# Side-chain choices in a minibinder for Immunity protein 50

The target is Immunity protein 50 from Hymenobacter.

Target sequence: MAATENPVISRIINHEVVREHFGYWPDFHDAEVTKVTFEANPGYWPSATFTIAAFETTAKVDAKGYYQLTKQCDIELQFSGIRKMEFEDFSHQNVIFDLEFEQQGSNIECRFDSSTGLEATILAEEVLVLGLTPTKQ

Starting binder: EIEIRFRIEDDDLTLTITLSRDGETVRELVLDARGATVTIAMVDGEIVIDANDPALQAEIERFRRRQ

Predicted starting complex, target first:
């Protein structure tokens, strides 16, 4: 269900690309994390980039009885200036139940709460949408 | 089952790879990932871990091949 927009979403750099694709900032329910790249260069705070296979579920049902999906895409979401992170249980299937953002002073706290697999809490200075690539299967 | 953990606190970056079976840890590899780029992905039904540091990559590969 669409919810009242969380004001911290406007702090995500390039969030407009996601809003333009879906018409809103999605809740990412049932989206899948398919790749994560961690970068820890000397002299810099770490960063992590999540590739999220996202979509919109419609109320329509296909011939096999499954809800039809639309607007499928891969979103690259980067956390930079990471001050603290717990990243756990990345496994063979990593499905998001809730993806939540909360302002923590000058930082943003993000929580991946999963249905299966990956759970993560990240405290970062910046959150960026690096890109959105429409997909079709 | 392979499970992967990263933890960042006070500029420490720790990669932990856990092999578990029936909810119990069978083996665990703990690595210092500072100075590295580590990618974790699902490729063709398998978890793929790539590190740009040859020594780190070698430790990961040895861990995965052991019983």
């Amino acid at each position: 269900m669409a919810a009242t927009e969380n004001p911290v979403i406007s702090r995500i750099i390039n969030h407009e690309v996601v809003r333009e694709h879906f018409g809103y900032w999605p809740d990412f329910h049932d989206a899948e994390v398919t790749k994560v790249t961690f970068e820890a260069n000397p002299g810099y705070w770490p960063s992590a980039t999540f590739t999220i296979a996202a979509f919109e579920t419609t109320a329509k049902v296909d011939a096999k009885g499954y809800y039809q999906l639309t607007k499928q895409c891969d979103i690259e979401l980067q956390f930079s200036g990471i001050r603290k992170m717990e990243f756990e249980d990345f496994s063979h299937q990593n499905v998001i139940f809730d993806l939540e953002f909360e302002q923590q002073g000058s930082n943003i706290e993000c929580r991946f709460d999963s249905s299966t697999g990956l759970e993560a809490t990240i405290l970062a200075e910046e959150v960026l949408v690096l890109g959105l690539t429409p997909t079709k299967q | 089952e392979i499970e992967i953990r990263f933890r960042i606190e006070d500029d420490d970056l720790t990669l932990t790879i856990t092999l578990s079976r029936d909810g119990e840890t069978v083996r665990e590899l703990v690595l210092d990932a500072r100075g590295a780029t580590v990618t974790i992905a699902m490729v063709d039904g398998e978890i793929v871990i790539d590190a740009n540091d040859p020594a780190l990559q070698a430790e990961i590969e040895r861990f995965r091949r052991r019983q």

All structures and binding effects described here were computed, not measured.

## The strand contacts

Round 1 tried R7P/D11V on the starting binder, whose Arg7 formed a salt bridge with target Glu86 and whose Asp11 grazed target Trp45. Computed binding went down sharply, and the pair was dropped. The variant could not be placed reliably on the target. Proline may have distorted binder strand 1 while also removing the salt bridge, but neither swap was tested alone.

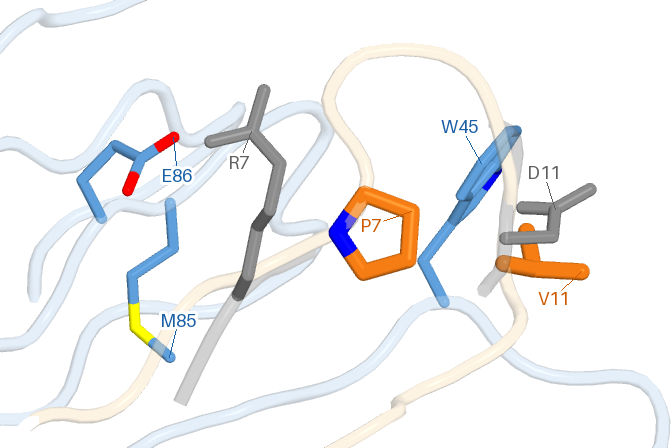
R7P/D11V laid onto the earlier pose near target Trp45, Met85 and Glu86, with old side chains gray, new ones orange and target residues blue. The close-ups each come from a single predicted structure, whose polar contacts are dashed; only those that persist from model to model count as bonds in the text.

Round 2 made I4V in strand 1, where Ile4 shared backbone hydrogen bonds with target Asp89 and Phe90. The swap was computed to be favorable and entered the working design. Valine kept those bonds, and binder Leu13 gained contact with target Pro46. These contacts offered no clear explanation for the gain.

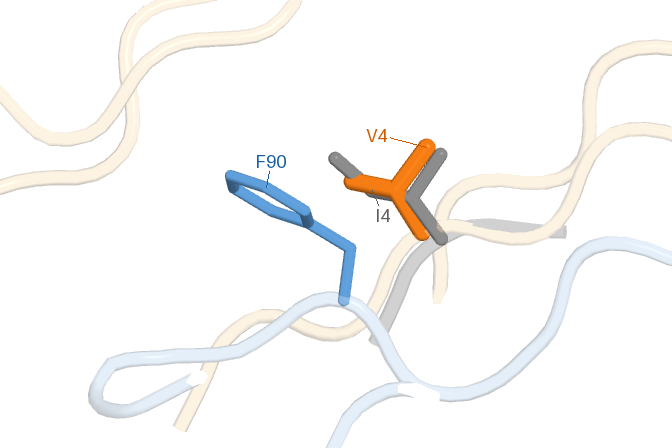
I4V beside target Phe90.

Round 3 tested F6Q. Binder Phe6 lay against target Phe38 and Phe87 and paired with the latter's backbone. The variant was a far poorer predicted binder, so Phe6 stayed. Glutamine reached the same residues, although binder Gly35 lost its backbone bond to target Ala40. A polar amide was probably a poor substitute for a ring among aromatic neighbors.

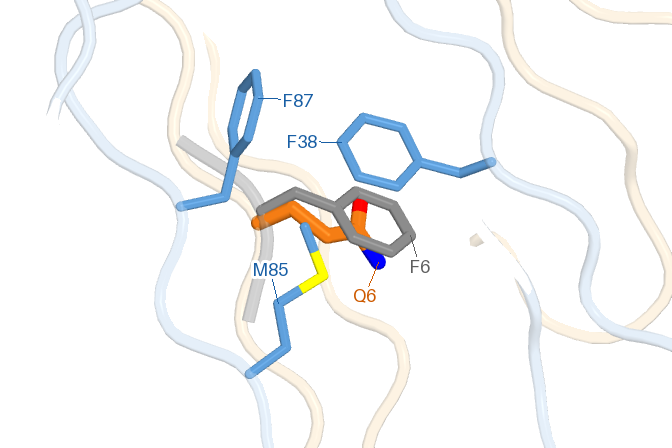
F6Q with target Phe38, Met85 and Phe87.

In round 4, R5W replaced a strand 1 arginine that rested on target Glu88. Computed binding hardly moved, and Arg5 was retained. Tryptophan touched target Asp89 as well as Glu88, but an aromatic ring likely had little to gain from these acidic residues.

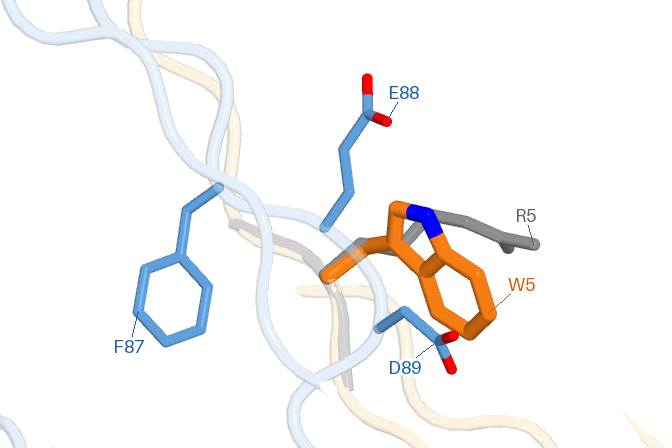
R5W with target Phe87, Glu88 and Asp89.

Round 5 moved to binder strand 4 with I40V. Ile40 paired with the backbone of target Val36 and leaned on target Phe38 and Phe90. Computed binding went up, and Val40 was carried forward. It kept the backbone bond and the Phe90 contact while packing against Val36 in place of Phe38. The shorter branched side chain may have fitted this hydrophobic patch more easily.

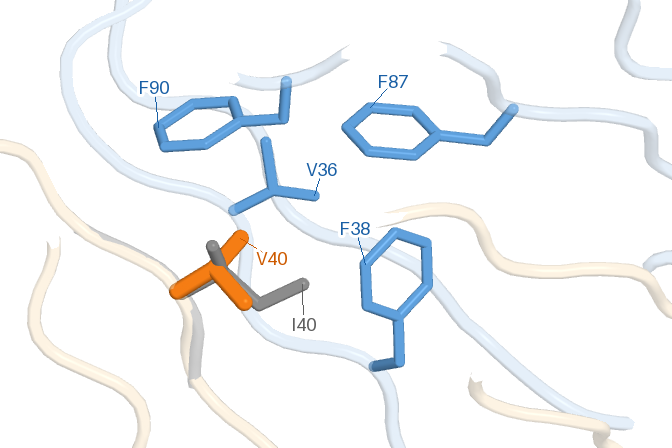
I40V among target Val36, Phe38, Phe87 and Phe90.

Round 6 introduced A36I, also in strand 4, where Ala36 made a backbone hydrogen bond to target Ala40. This was computed to be unfavorable and was discarded. That bond survived, and new contacts included a salt bridge from binder Arg5 to target Glu88, but binder Val4 lost its bonds to target Asp89 and Phe90. The added bulk may have shifted how the binder sat.

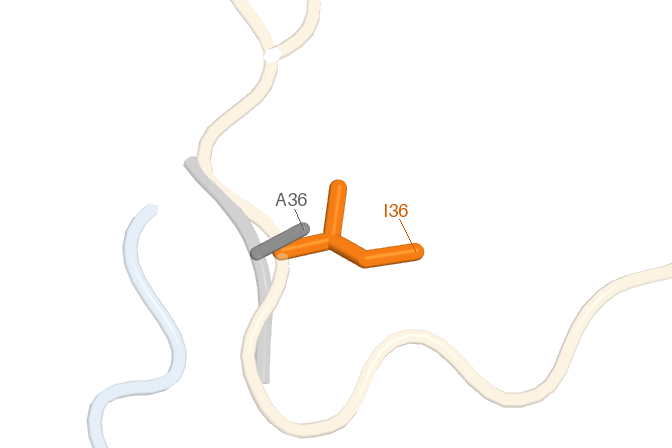
A36I, with no target residue near enough to be drawn.

## Around target Asp89 to His92

Round 7 combined E3V/R5W. Binder Glu3 sat near the similarly charged target Asp89, and binder Arg5 touched target Glu88. The pair was computed to be roughly neutral, and neither swap was kept. Both new side chains contacted Asp89, with tryptophan also covering Glu88. Since R5W alone had been neutral too, the apparent charge repulsion probably cost little.

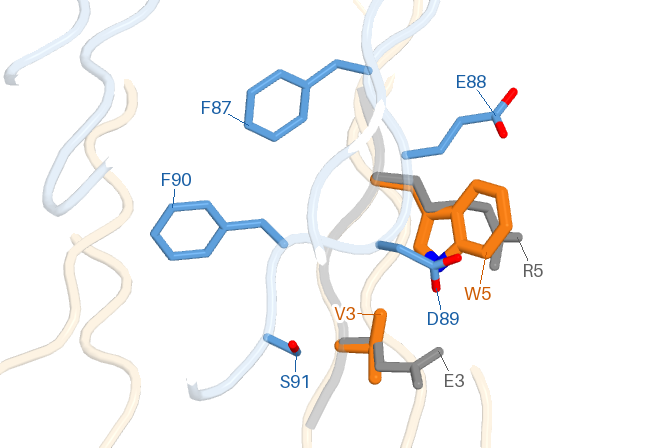
E3V/R5W along target Phe87 through Ser91.

Round 8 made M42V in strand 4. Met42 paired with the backbone of target Thr34 and touched target His92. The result was a better predicted binder and became the working design. Val42 preserved both interactions and also met target Phe90. A compact, strand-favoring side chain plausibly packed here with less loss of freedom than flexible methionine.

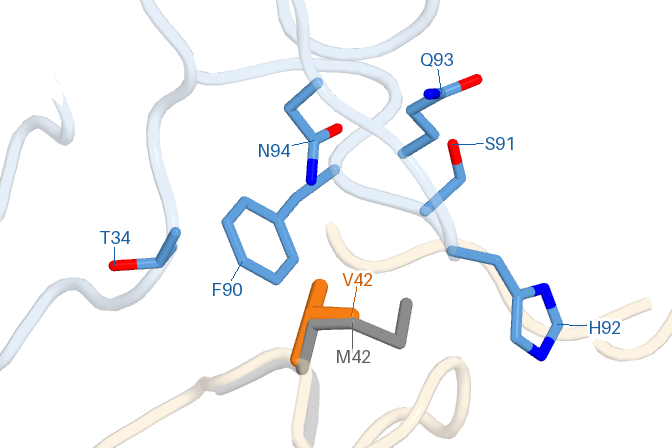
M42V with target Thr34 and Phe90 through Asn94.

## The rim of the interface

Round 9 tried I2K/D10E. Binder Ile2 lightly brushed target Phe90 and Ser91, while Asp10, in a binder loop, just reached target Arg83. Computed binding went down, and both swaps were set aside. The replacements made similarly faint contacts, with Glu10 also grazing target Trp45, and binder Ile47 lost touch with target His92. Lysine may have suited its surroundings less well, but the two effects could not be separated.

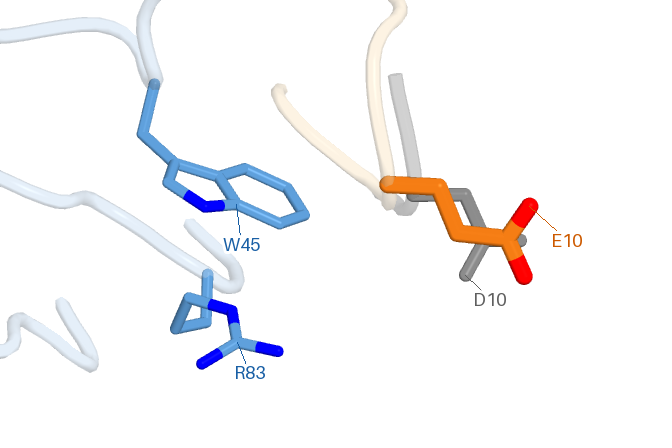
D10E near target Trp45 and Arg83.

In round 10, L13W enlarged a strand 2 leucine that lay against target Ala40. Computed binding was about level, so Leu13 remained. Tryptophan spread across target Glu39, Ala40 and Pro46, while binder Gly35 lost its backbone bond to Ala40. The gain and loss may have cancelled.

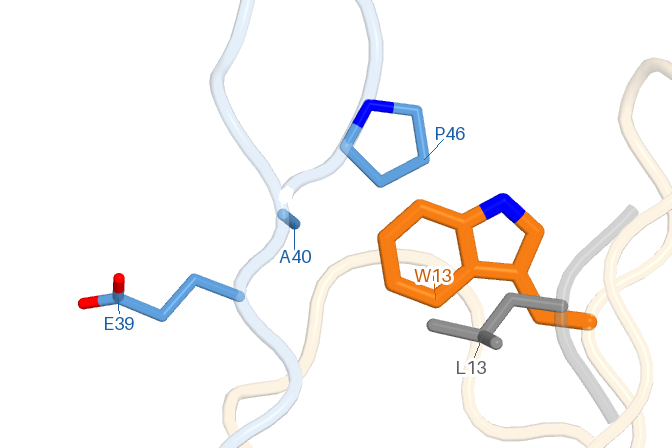
L13W with target Glu39, Ala40 and Pro46.

Round 11 reversed an earlier swap with V4I, at the valine bonded to the backbone of target Asp89 and Phe90. The variant was a comparable predicted binder, and Val4 stayed. Isoleucine kept the bonds and added packing against Phe90. Valine's advantage in round 2 therefore seemed to depend on the surrounding design, which had since changed at positions 40 and 42.

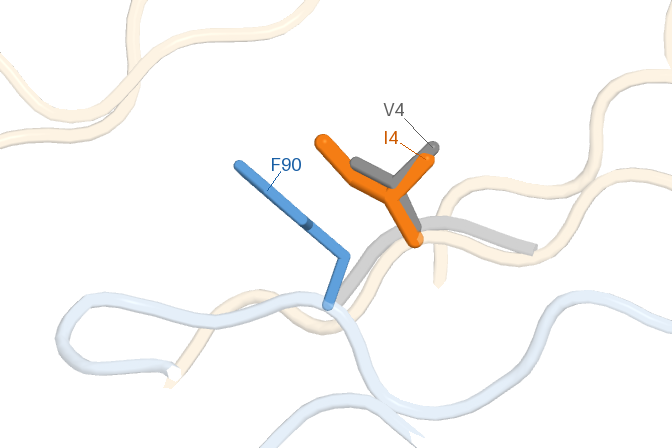
V4I beside target Phe90.

## Around target Phe38 and Ala40

Round 12 paired G35L/I47A. Gly35, in binder strand 4, bonded to the backbone of target Ala40, and Ile47, in strand 5, covered target Ser91 and His92. The combination was computed to be strongly unfavorable and was dropped. Leu35 lost the bond and only skimmed Ala40, while Ala47 kept just Ser91. Binder Val4 also lost its bond to target Phe90. Either crowding at the former glycine or lost packing at position 47 could have contributed.

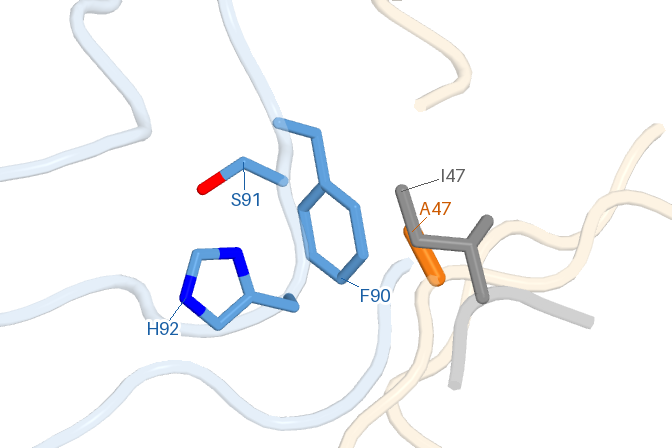
I47A with target Phe90, Ser91 and His92.

Round 13 repeated A36I, now with Val42 present and binder Ala36 still bonded to target Ala40. Computed binding went down steeply, and alanine was kept. As before, the local bond held, but binder Val4 lost its bond to target Phe90 and binder Leu13 left Ala40. The recurrence suggested that isoleucine here disturbed the fit elsewhere.

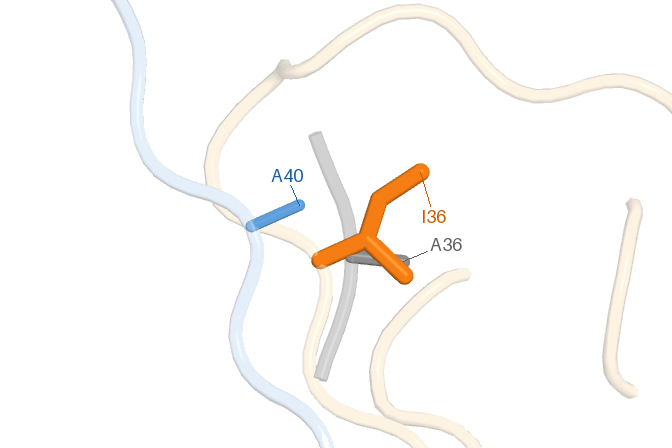
A36I beside target Ala40.

Round 14 revisited F6Q, with binder Phe6 now contacting target Phe38, Met85 and Phe87. It gave a poorer predicted binder and was not adopted. Glutamine retained all those neighbors and the backbone bond to Phe87, which pointed to side-chain polarity as the likely problem.

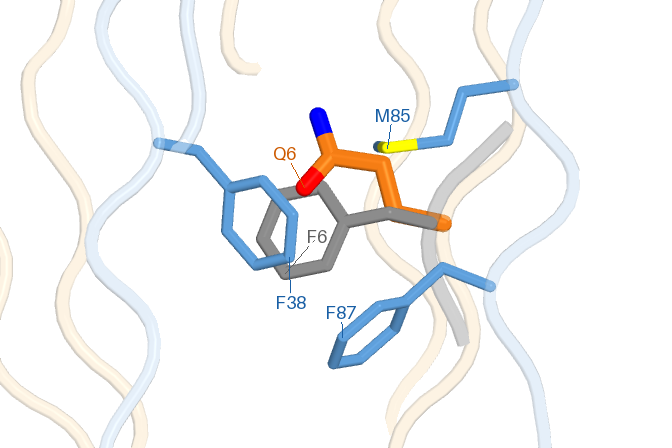
F6Q among target Phe38, Met85 and Phe87.

## Around target Trp45 and Arg83

Round 15 tested I8Y/E61D. In strand 1, Ile8 touched target Pro46, Ile82 and Met85 and paired with the Met85 backbone, while Glu61, in the binder's helix, had no lasting target contact. Computed binding went up, and both swaps joined the working design. Tyr8 kept the old interactions and extended to target Trp45 and Arg83, and binder Glu9 gained a salt bridge to target Lys84. Asp61 stayed off the interface, making the broader ring the likelier cause, though it was never tested alone.

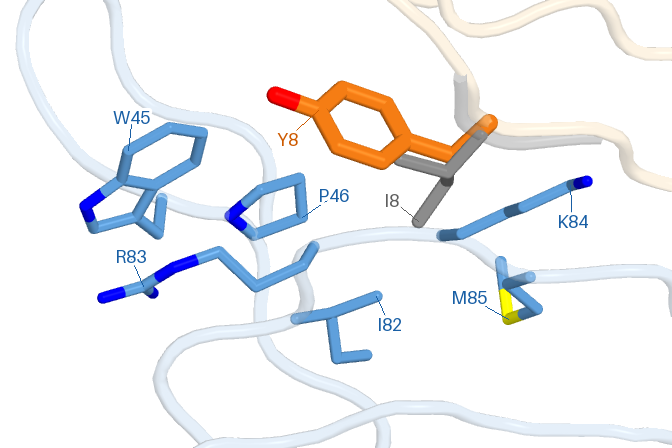
I8Y with target Trp45, Pro46 and Ile82 through Met85.

Round 16 made D10P at a loop aspartate that now had no consistent contact with the target. The variant was a much poorer predicted binder, so Asp10 stayed. Proline brushed target Trp45 and Arg83, while binder Tyr8 lost its packing against target Ile82 and Arg83. Proline's restricted backbone may have reshaped the loop and displaced the tyrosine.

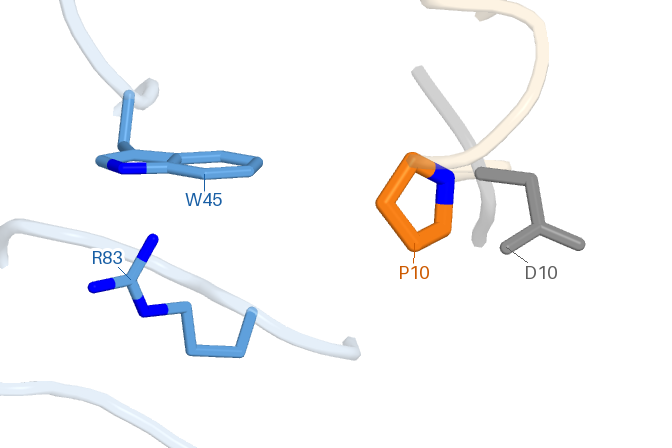
D10P near target Trp45 and Arg83.

## The whole interface

The best design came from round 15. It carried I4V/I8Y/I40V/M42V/E61D and was a far better predicted binder than the start, with a confidently modelled interface.

Final sequence: EIEVRFRYEDDDLTLTITLSRDGETVRELVLDARGATVTVAVVDGEIVIDANDPALQAEIDRFRRRQ

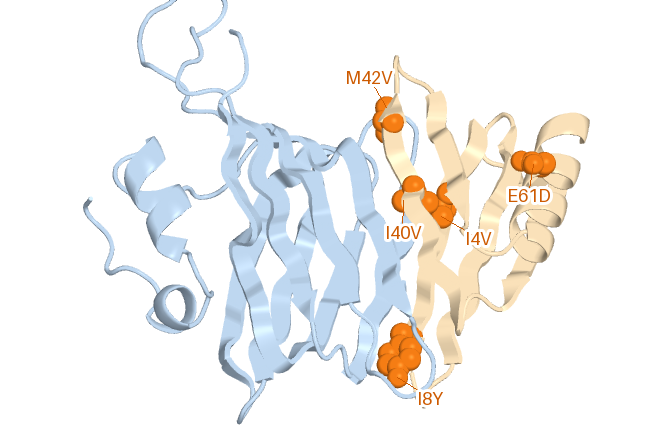
The final complex, with the target pale blue, the binder pale orange and side chains that differ from the start as orange spheres.

The predictions favored a binder that paired with two target strand edges. Binder positions 4, 6 and 8 bonded to the target backbone between Met85 and Phe90, and positions 35, 36, 38, 40 and 42 did so between target Thr34 and Ala40.

On those binder strands, they favored phenylalanine at 6 against the target's aromatic patch and compact valines at 40 and 42 near target Phe90. Tyrosine at 8 probably helped by reaching target Trp45 and Arg83. Position 4 accepted valine or, in the later design, isoleucine, and position 36 did better with small alanine.

The predictions disfavored polar glutamine at 6, bulky isoleucine at 36 and proline at 10. Evidence from paired swaps also argued, less directly, for avoiding proline at 7 and keeping binder Gly35 and Ile47. Tryptophan at 5 or 13 touched more of the target without improving computed binding.